Client: What is the target, and where does the nanobody sit?

Consultant: It is a Bsp6I family type II restriction endonuclease, a DNA-cutting enzyme from Gammaproteobacteria. The site spans helices, strands and loops.

Client: Here is the target sequence: MTIANQLNNDDLRHILTAYHHWKILNQTLKKFASRTVNFPEAISEALVCYQLGYIWHNKVKIKTVGDATTLDGKLVEIKATSNFNSDLTSFSPDTKFDILIFARLNLVENKLYLYDLNLNFSQFQQLKVNNTQTILQQQQNGRRPRLRIIETMIIPNNLQPVAVMDLQNLANSLNVNLTQI

And the starting nanobody: QVQLQESGGGLVQAGGSLTLSCAVSGLTFLNNTTGWFRQAPGKEREFVAAIKRLSGSTYYTDSVKGRFTISRDNAKNTVFLQMNSLKPEDTAVYYCAAAEVVEYGRYGRLSAYDYWGQGTQVTVSS

Predicted structure:
Amino acid sequence: MTIANQLNNDDLRHILTAYHHWKILNQTLKKFASRTVNFPEAISEALVCYQLGYIWHNKVKIKTVGDATTLDGKLVEIKATSNFNSDLTSFSPDTKFDILIFARLNLVENKLYLYDLNLNFSQFQQLKVNNTQTILQQQQNGRRPRLRIIETMIIPNNLQPVAVMDLQNLANSLNVNLTQI
Amino acid sequence: QVQLQESGGGLVQAGGSLTLSCAVSGLTFLNNTTGWFRQAPGKEREFVAAIKRLSGSTYYTDSVKGRFTISRDNAKNTVFLQMNSLKPEDTAVYYCAAAEVVEYGRYGRLSAYDYWGQGTQVTVSS
């Protein structure tokens, strides 16, 4: 991957426009339905890659394991939640990574909190998903492990974000009109 | 067209303070990074601190944490390094550096920065 494949200001403008439309979509759905659309991976991954300087696989149209790649070729897995207070984050049975980033959206603030969980893949696989099973055991059985990252990793360890993205201020800086339909 | 102009260096007694400034222009990416490096006589250039334009996230080498503060005035496109509790070991030429994109975890690498200032001398007398 070359630096020319990095997300630029024009890409960020489109991502922030998509973020605004996603919020409007959910506001509209909430008027008549209990089910909404989860924070889309295409938006959360792009925002993380823009902020942290990763090569987003979806931008470069390269099919490979993981969501992004560092400049020196390490694999990045990105997970996100739009529930700031609690999560139930699932992983595919074939998930592999060198770096795990968790993006925690505060919808009230319009801020995205980015955490490096500081886990290598071996440490990740040893985590318990319940009283009797590890992530590795669930992956070996073809199951999708689920973790409560906020409650078990962030809050107990007072883990600090490596970046906080103020999405409203970013939109203002790019002259993105978040109020027009 | 990127231009970096340092100022604020000088001679100060140990325990004193100085503020370095870097006027930055010509960068196009909103999430650009500006940092400070220093080079003492006979030593390699080393990372001091960095700040990202949009998030305001800051990064410091361990030896300056709690004593140095990097900050940014976006209206003036100026990055500051406030240096408190200065020690003779802080004596060096201080360089402002910048890049359009710096990957998380690479802020201390010289090769991550494409643009460099001329340097300003800081001398801390004992």
């Amino acid at each position: 991957m070359t630096i020319a494949n990095q997300l630029n200001n024009d890409d960020l403008r489109h991502i922030l426009t998509a973020y605004h439309h996603w919020k409007i979509l959910n506001q509209t759905l909430k008027k008549f339905a209990s089910r909404t659309v989860n924070f889309p991976e295409a938006i959360s991954e792009a925002l993380v890659c823009y902020q942290l300087g990763y090569i987003w696989h979806n931008k470069v149209k390269i099919k490979t394991v993981g969501d992004a790649t560092t400049l020196d070729g390490k694999l990045v897995e990105i997970k996100a939640t739009s529930n700031f207070n609690s999560d139930l984050t699932s992983f595919s049975p074939d998930t592999k990574f060198d770096i795990l980033i968790f993006a925690r959206l505060n919808l009230v603030e319009n801020k995205l909190y980015l955490y490096d969980l500081n886990l290598n893949f071996s440490q990740f696989q040893q985590l318990k998903v319940n009283n009797t099973q590890t992530i590795l055991q669930q992956q070996q059985n073809g199951r999708r492990p689920r973790l409560r990252i906020i409650e078990t990793m962030i809050i107990p360890n007072n883990l600090q974000p490596v970046a906080v993205m103020d999405l409203q201020n970013l939109a203002n800086s790019l002259n993105v009109n978040l109020t027009q339909i | 067209q990127v231009q970096l102009q340092e100022s604020g260096g000088g001679l100060v007694q140990a325990g004193g303070s100085l503020t370095l400034s870097c006027a930055v222009s010509g960068l196009t990416f909103l999430n650009n990074t500006t940092g400070w490096f220093r080079q003492a006589p006979g030593k390699e250039r080393e990372f001091v601190a960095a700040i990202k334009r949009l998030s305001g996230s800051t990064y410091y080498t361990d030896s300056v944490k709690g004593r140095f503060t990097i900050s940014r005035d976006n209206a003036k496109n100026t990055v500051f390094l406030q240096m408190n509790s200065l020690k003779p070991e802080d004596t060096a030429v201080y360089y402002c550096a910048a890049a359009e994109v710096v990957e998380y975890g690479r802020y201390g690498r010289l090769s991550a920065y494409d643009y460099w200032g001329q340097g300003t001398q800081v001398t801390v007398s004992s």

Consultant: Numbering runs sequentially along each chain, not by an antibody scheme. Mutated residues are the nanobody's, and their contact partners are the target's. All structures and binding outcomes here are computer predictions, not measurements.

Client: The first mutant combines Phe29 to Arg in CDR1 and Leu54 to Phe in CDR2. The old residues touch target Asn8 and Leu170, respectively. True or false: the pair would favor binding.

Consultant: True, as predicted, so this becomes the running best. Arg29 hydrogen-bonds to the backbones of Leu7 and Tyr50 and rests against Tyr50, while Phe54 covers Asn169, Leu170 and Ser173. Both the polar anchoring and the broader ring could help.

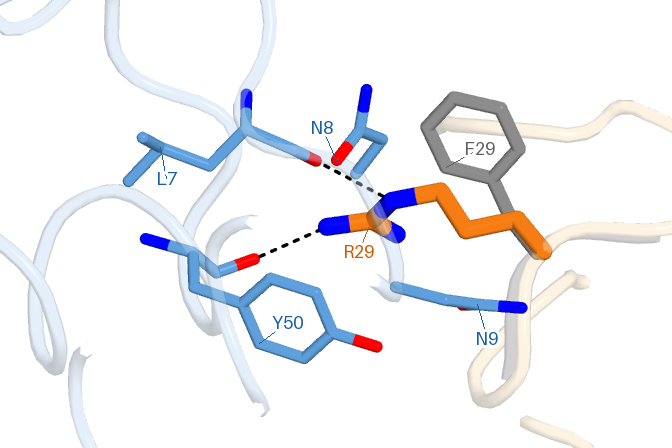
Phe29 to Arg near target Leu7, Asn8, Asn9 and Tyr50, with the old side chain gray, the new orange and target residues blue. In every panel, a dashed line is a polar contact in that particular model; a bond that most other predictions lack is treated as absent in the text.

Client: Lys52 in CDR2 grazes target Gln51. Is binding enhanced by Lys52 to Ser?

Consultant: Yes, predicted binding is enhanced, and the running best gains Ser52. It makes no steady contact, but nanobody Ser57 now hydrogen-bonds to the backbone of target Val162. Removing a long side chain may let the loop settle.

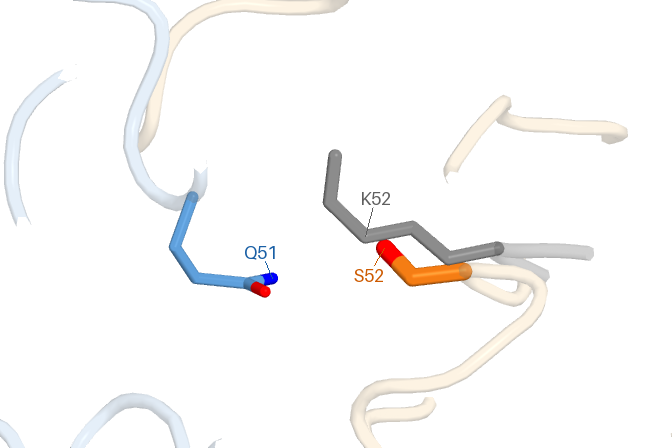
Lys52 to Ser beside target Gln51.

Client: Tyr104 in CDR3 pairs backbones with target Leu52, lies against Leu52, Asp116 and Val162, and hydrogen-bonds to Asp116. True or false: Tyr104 to His binds less tightly than the running best.

Consultant: False; predicted binding is roughly equal, and Tyr stays. His keeps both hydrogen bonds and the packing against Leu52 and Val162, though nanobody Glu100 loses touch with target Ile3. A smaller polar ring apparently suffices.

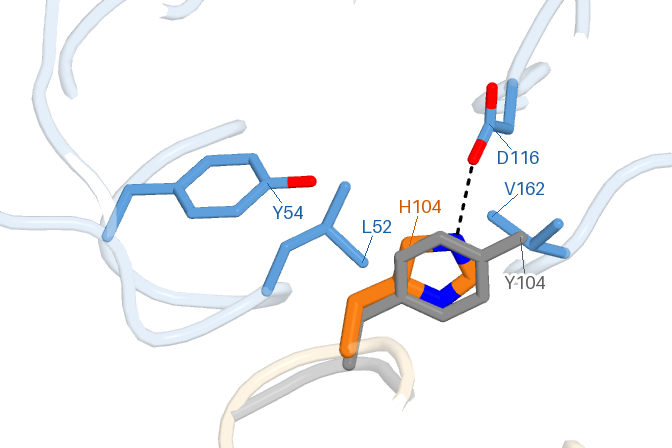
Tyr104 to His among target Leu52, Tyr54, Asp116 and Val162.

Client: Thr34 in CDR1 has no steady target contact. Is Thr34 to Val a stronger binder or a weaker one?

Consultant: Neither; modelled binding is equivalent, so Thr stays. The similarly sized Val also makes no steady contact, which probably explains it.

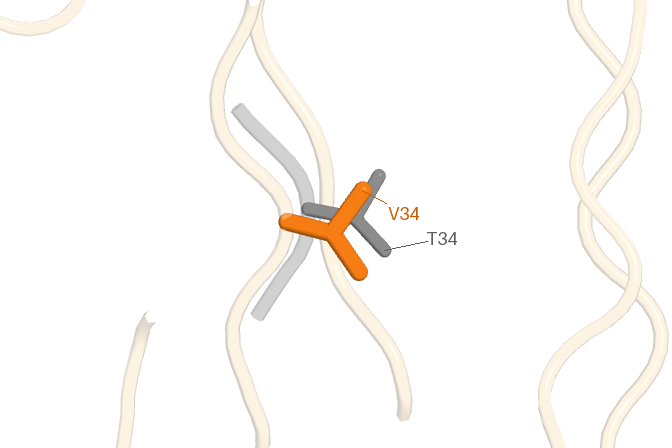
Thr34 to Val, with no target residue close enough to draw.

Client: Back to Tyr104, against target Leu52, Asp116 and Val162. True or false: Tyr104 to Trp would favor binding.

Consultant: False; it is predicted to disfavor binding. Trp keeps the backbone pairing and touches Leu52 and Val162, but loses Asp116. Its larger ring seems unable to aim a hydrogen-bond donor at that carboxylate.

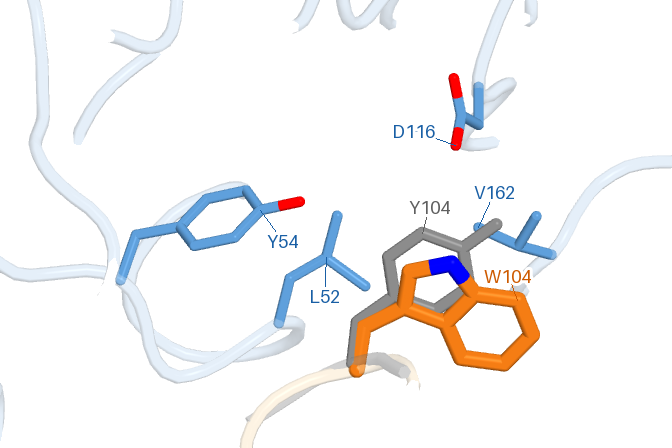
Tyr104 to Trp among target Leu52, Tyr54, Asp116 and Val162.

Client: Phe54 now covers target Asn169 and Leu170, Ser55 brushes Gln51 and Val164, and Val102 grazes Leu52. Is binding enhanced by Phe54 to Leu, Ser55 to His and Val102 to Ile?

Consultant: No, predicted binding is greatly diminished. Leu54 touches only Leu170, and Ile102 still just grazes Leu52. His55 meets Ala163 and Val164, hydrogen-bonding to the latter's backbone, while nanobody Ser57 loses its bond to Val162. Lost ring coverage or added bulk at 55 may be responsible.

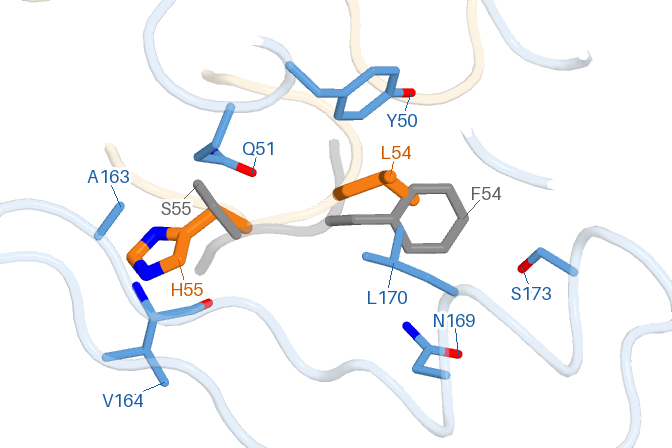
Ser55 to His and Phe54 to Leu near target Gln51, Ala163, Val164, Asn169 and Leu170.

Client: Asn31 in CDR1 rests on target Tyr50, with a backbone hydrogen bond there and another hydrogen bond to Gln51. True or false: Asn31 to Ser binds less tightly.

Consultant: True, far less tightly in the prediction, which finds no reliable placement for the nanobody. Ser is probably too short to replace the amide's contacts.

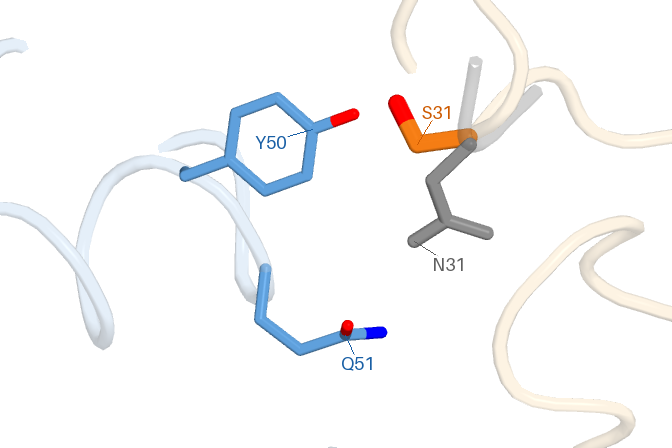
Asn31 to Ser, overlaid on the earlier pose, beside target Tyr50 and Gln51.

Client: Val101 in CDR3 sits against target Gln6. Is Val101 to Tyr stronger or weaker?

Consultant: Weaker, by prediction. Tyr keeps Gln6 and adds packing and a hydrogen bond at the Gly53 backbone, while nanobody Glu100 loses Ile3. The ring may displace its loop, but the contacts give no clear explanation.

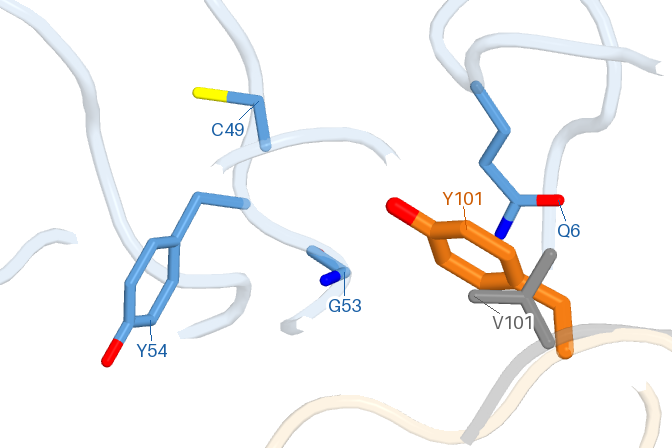
Val101 to Tyr near target Gln6, Cys49, Gly53 and Tyr54.

Client: Arg29 hydrogen-bonds to the backbones of target Leu7 and Tyr50. True or false: Arg29 to Asp would favor binding.

Consultant: False; it is predicted to disfavor binding strongly, leaving no dependable pose. Arg probably donates to backbone carbonyls, which a short, negative side chain cannot do.

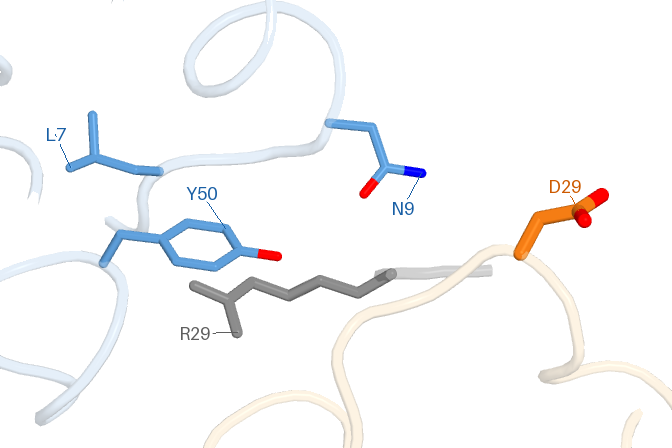
Arg29 to Asp, overlaid on the earlier pose, near target Leu7, Asn9 and Tyr50.

Client: Thr28 and Leu30 both make backbone hydrogen bonds to target Asn9, and Leu30 nestles against Leu170, Ser173 and Leu174. Is binding enhanced by Thr28 to Gln with Leu30 to Arg?

Consultant: No, predicted binding falls sharply, and the arrangement becomes uncertain. A charge among those leucines is a plausible cause, though Gln28 could contribute.

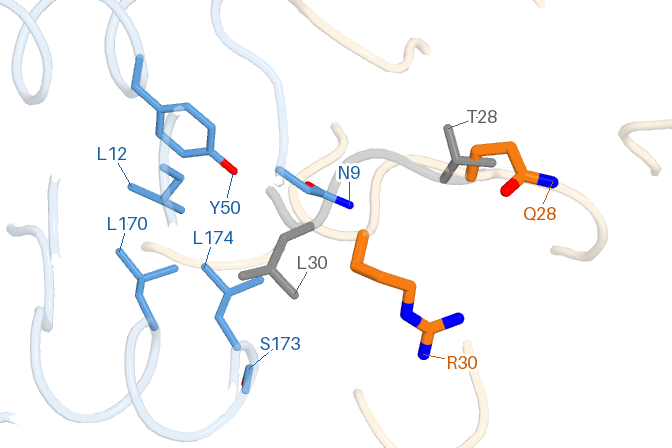
Leu30 to Arg and Thr28 to Gln, overlaid on the earlier pose, near target Asn9, Leu170, Ser173 and Leu174.

Client: In CDR3, Arg106 touches target Leu71 and forms a salt bridge with Asp72, while Ser111 and Asp114 skim Met1. True or false: combining Arg106 to Gly, Ser111 to Tyr and Asp114 to Gln makes binding less tight.

Consultant: True, much less tight as modelled. Gly106 and Tyr111 make no steady contact, and Gln114 rests on Met1. Losing the arginine's packing and charge may matter, but no mutant tests that alone.

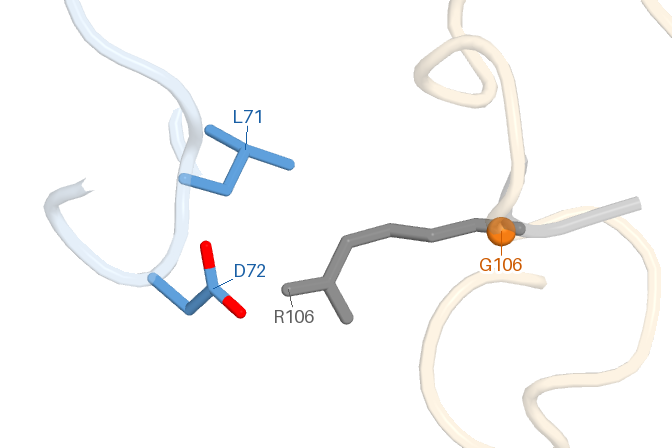
Arg106 to Gly beside target Leu71 and Asp72.

Client: Glu103 in CDR3 lies along target Tyr54, Thr70 and Leu71, hydrogen-bonding to the Leu71 backbone. Is Glu103 to Val stronger or weaker?

Consultant: Far weaker in the prediction, with no trustworthy pose. Val presumably lacks both the reach and the acceptor oxygens for that bond.

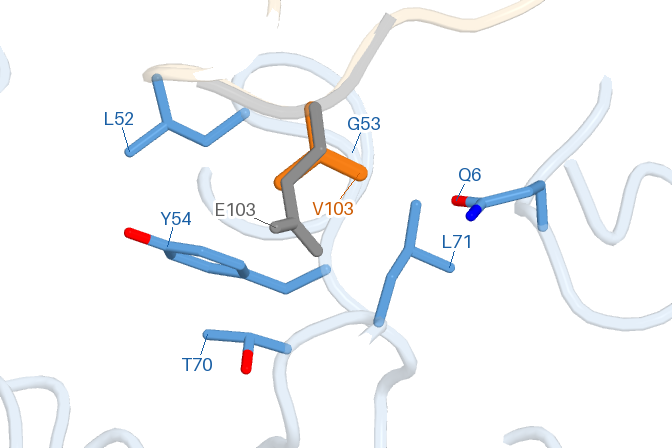
Glu103 to Val, overlaid on the earlier pose, near target Tyr54, Thr70 and Leu71.

Client: Phe54 covers target Asn169 and Leu170, Tyr104 holds Leu52, Asp116 and Val162, and Ser111 skims Met1. True or false: Phe54 to Tyr, Tyr104 to Arg and Ser111 to Asn together would favor binding.

Consultant: False; they are predicted to disfavor it heavily, and no convincing complex emerges. Arg could complement Asp116 in charge yet fit the ring's space poorly, though the three effects cannot be separated.

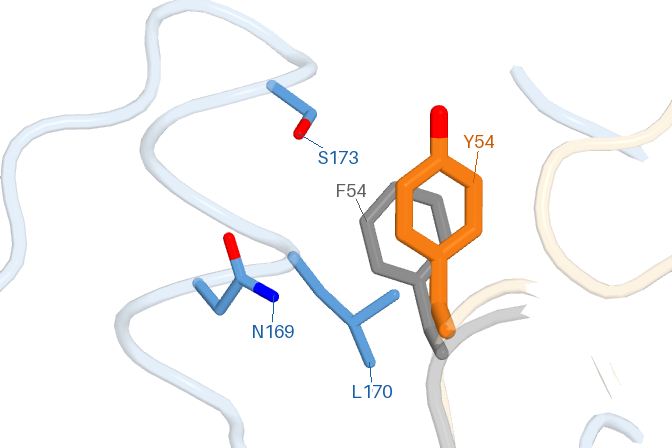
Phe54 to Tyr, overlaid on the earlier pose, near target Asn169, Leu170 and Ser173.

Client: Thr33 in CDR1 and Thr58 in CDR2 lack steady contacts, and Ser55 brushes target Gln51 and Val164. Is binding enhanced by Thr33 to Val, Ser55 to Gly and Thr58 to Ile?

Consultant: Yes, computed binding is enhanced, making this the running best. Gly55 pairs backbones with Val164, while Val33 and Ile58 still make no steady contact. Nanobody Leu30 loses Leu170, and Ser57 its bond to Val162. Glycine may allow a closer backbone approach, but the credit belongs to the trio.

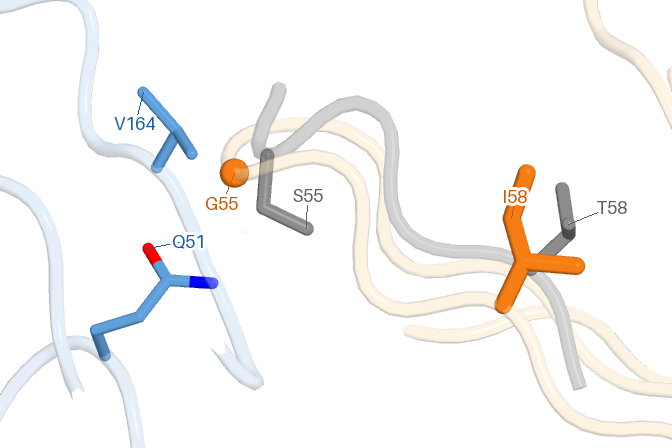
Ser55 to Gly and Thr58 to Ile, with target Gln51 and Val164.

Client: Tyr104 still contacts target Leu52, Asp116 and Val162. True or false: Tyr104 to Ile binds less tightly than this running best.

Consultant: True, far less tightly by prediction, without a reliable pose. Ile offers neither a flat ring nor a donor for Asp116, so hydrophobicity alone seems insufficient.

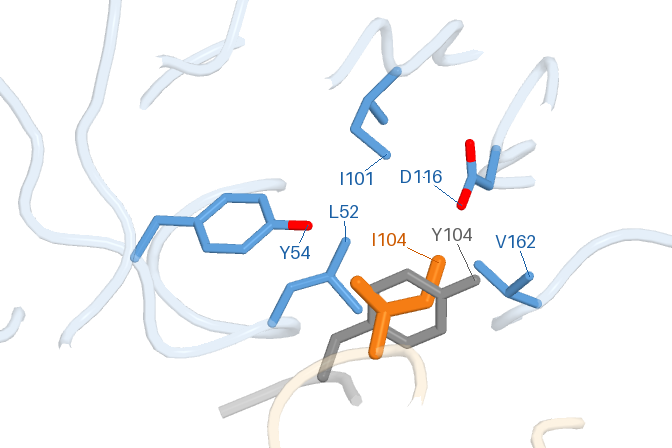
Tyr104 to Ile among target Leu52, Tyr54, Ile101, Asp116 and Val162.

Client: Leu30 touches target Ser173 and Leu174 and bonds through its backbone to Asn9, while Ser52 grazes Gln51. Is Leu30 to Tyr with Ser52 to Tyr stronger or weaker?

Consultant: Much weaker, as modelled. Tyr30 keeps those contacts, adding Leu170 and a hydrogen bond to Ser173. Tyr52 still only grazes Gln51, and nanobody Phe54 loses Asn169. Crowding is possible, but the contacts hardly explain such a drop.

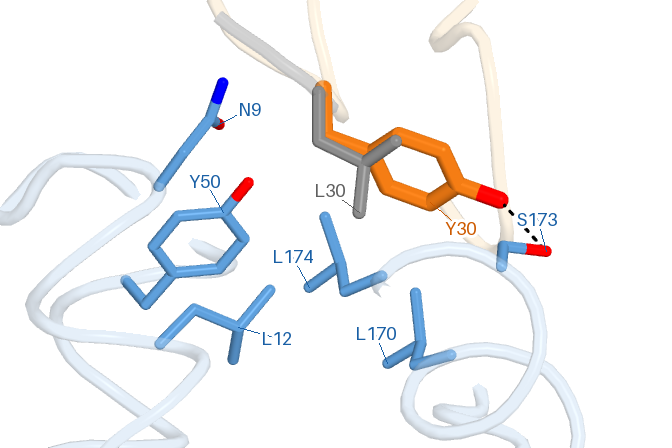
Leu30 to Tyr near target Asn9, Leu170, Ser173 and Leu174.

Client: Asn31 bonds to target Tyr50 and Gln51, and Val101 touches Gln6. Phe54 covers Asn169 and Leu170, with a backbone hydrogen bond to Gln51. True or false: Asn31 to Ile, Phe54 to Ile and Val101 to Ser together would favor binding.

Consultant: False; predicted binding suffers greatly, and placement is uncertain. Losing the amide at 31 may suffice, given the Ser31 mutant, though the other mutations could contribute.

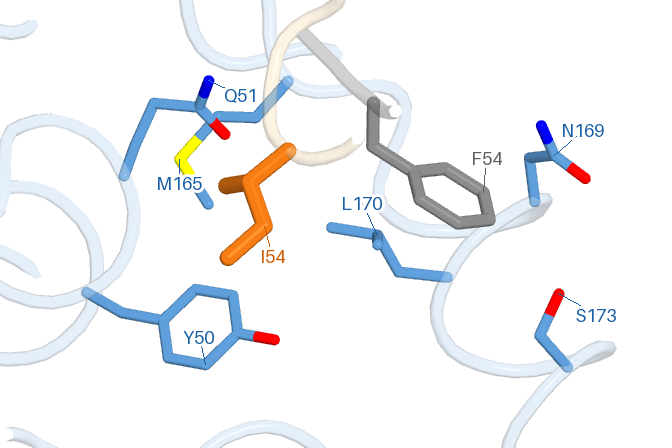
Phe54 to Ile, overlaid on the earlier pose, near target Gln51, Asn169, Leu170 and Ser173.

Client: Ser57 in CDR2 lightly touches target Gln51, Val162 and Ala163, and Tyr104 keeps its hold on Leu52, Asp116 and Val162. Is binding enhanced by Ser57 to Thr with Tyr104 to Asn?

Consultant: No, it is greatly diminished in the prediction. Thr57 rests on Ala163. Asn104 retains Leu52 and hydrogen-bonds to target Tyr54 and Asp116, but loses Val162. Polar bonds may not replace a ring's packing, though Thr57 could share the blame.

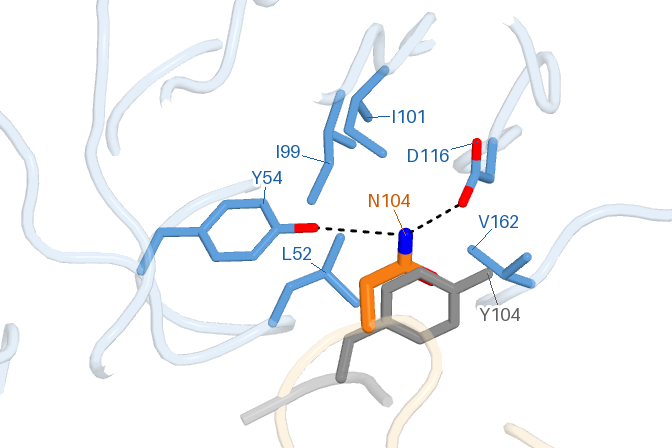
Tyr104 to Asn near target Leu52, Tyr54, Asp116 and Val162.

Client: Which design comes out best overall?

Consultant: The one carrying Phe29 to Arg, Thr33 to Val, Lys52 to Ser, Leu54 to Phe, Ser55 to Gly and Thr58 to Ile. It is predicted to bind far better than the start, with a confidently modelled interface.

Its sequence is: QVQLQESGGGLVQAGGSLTLSCAVSGLTRLNNVTGWFRQAPGKEREFVAAISRFGGSIYYTDSVKGRFTISRDNAKNTVFLQMNSLKPEDTAVYYCAAAEVVEYGRYGRLSAYDYWGQGTQVTVSS

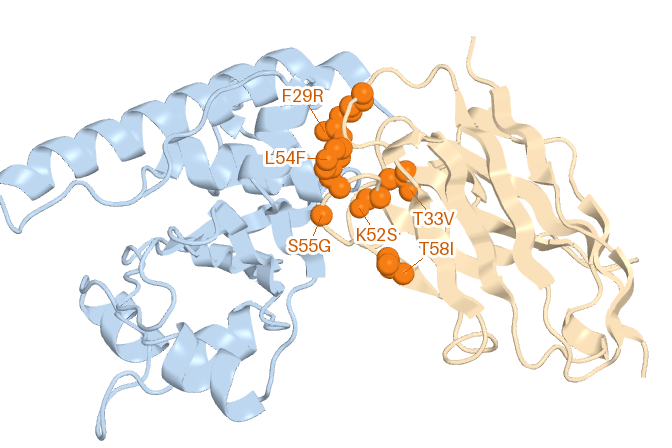
The final complex, target pale blue and nanobody pale orange, with side chains that differ from the start as orange spheres.

Client: What does this target want from a binder?

Consultant: In CDR1, the predictions favor a long donor at 29 for the target's Leu7 and Tyr50 backbones, and an amide at 31 for Tyr50 and Gln51. In CDR3, they favor compact Val101, Glu103 reaching the target's Leu71 backbone, and a ring at 104, Tyr or His, that packs against Leu52 and Val162 while bonding to Asp116. CDR2 does better with small Ser52. Leu30, Phe54, Gly55 and Arg106 also belong to the favored interface, although their evidence comes from combined mutations.

The predictions argue against an acid at 29, a shortened side chain at 31, a large ring at 101, and nonpolar replacements for the hydrogen-bonding side chains at 103 and 104. Even Trp falls short at 104, and extra contacts alone do not ensure better predicted binding.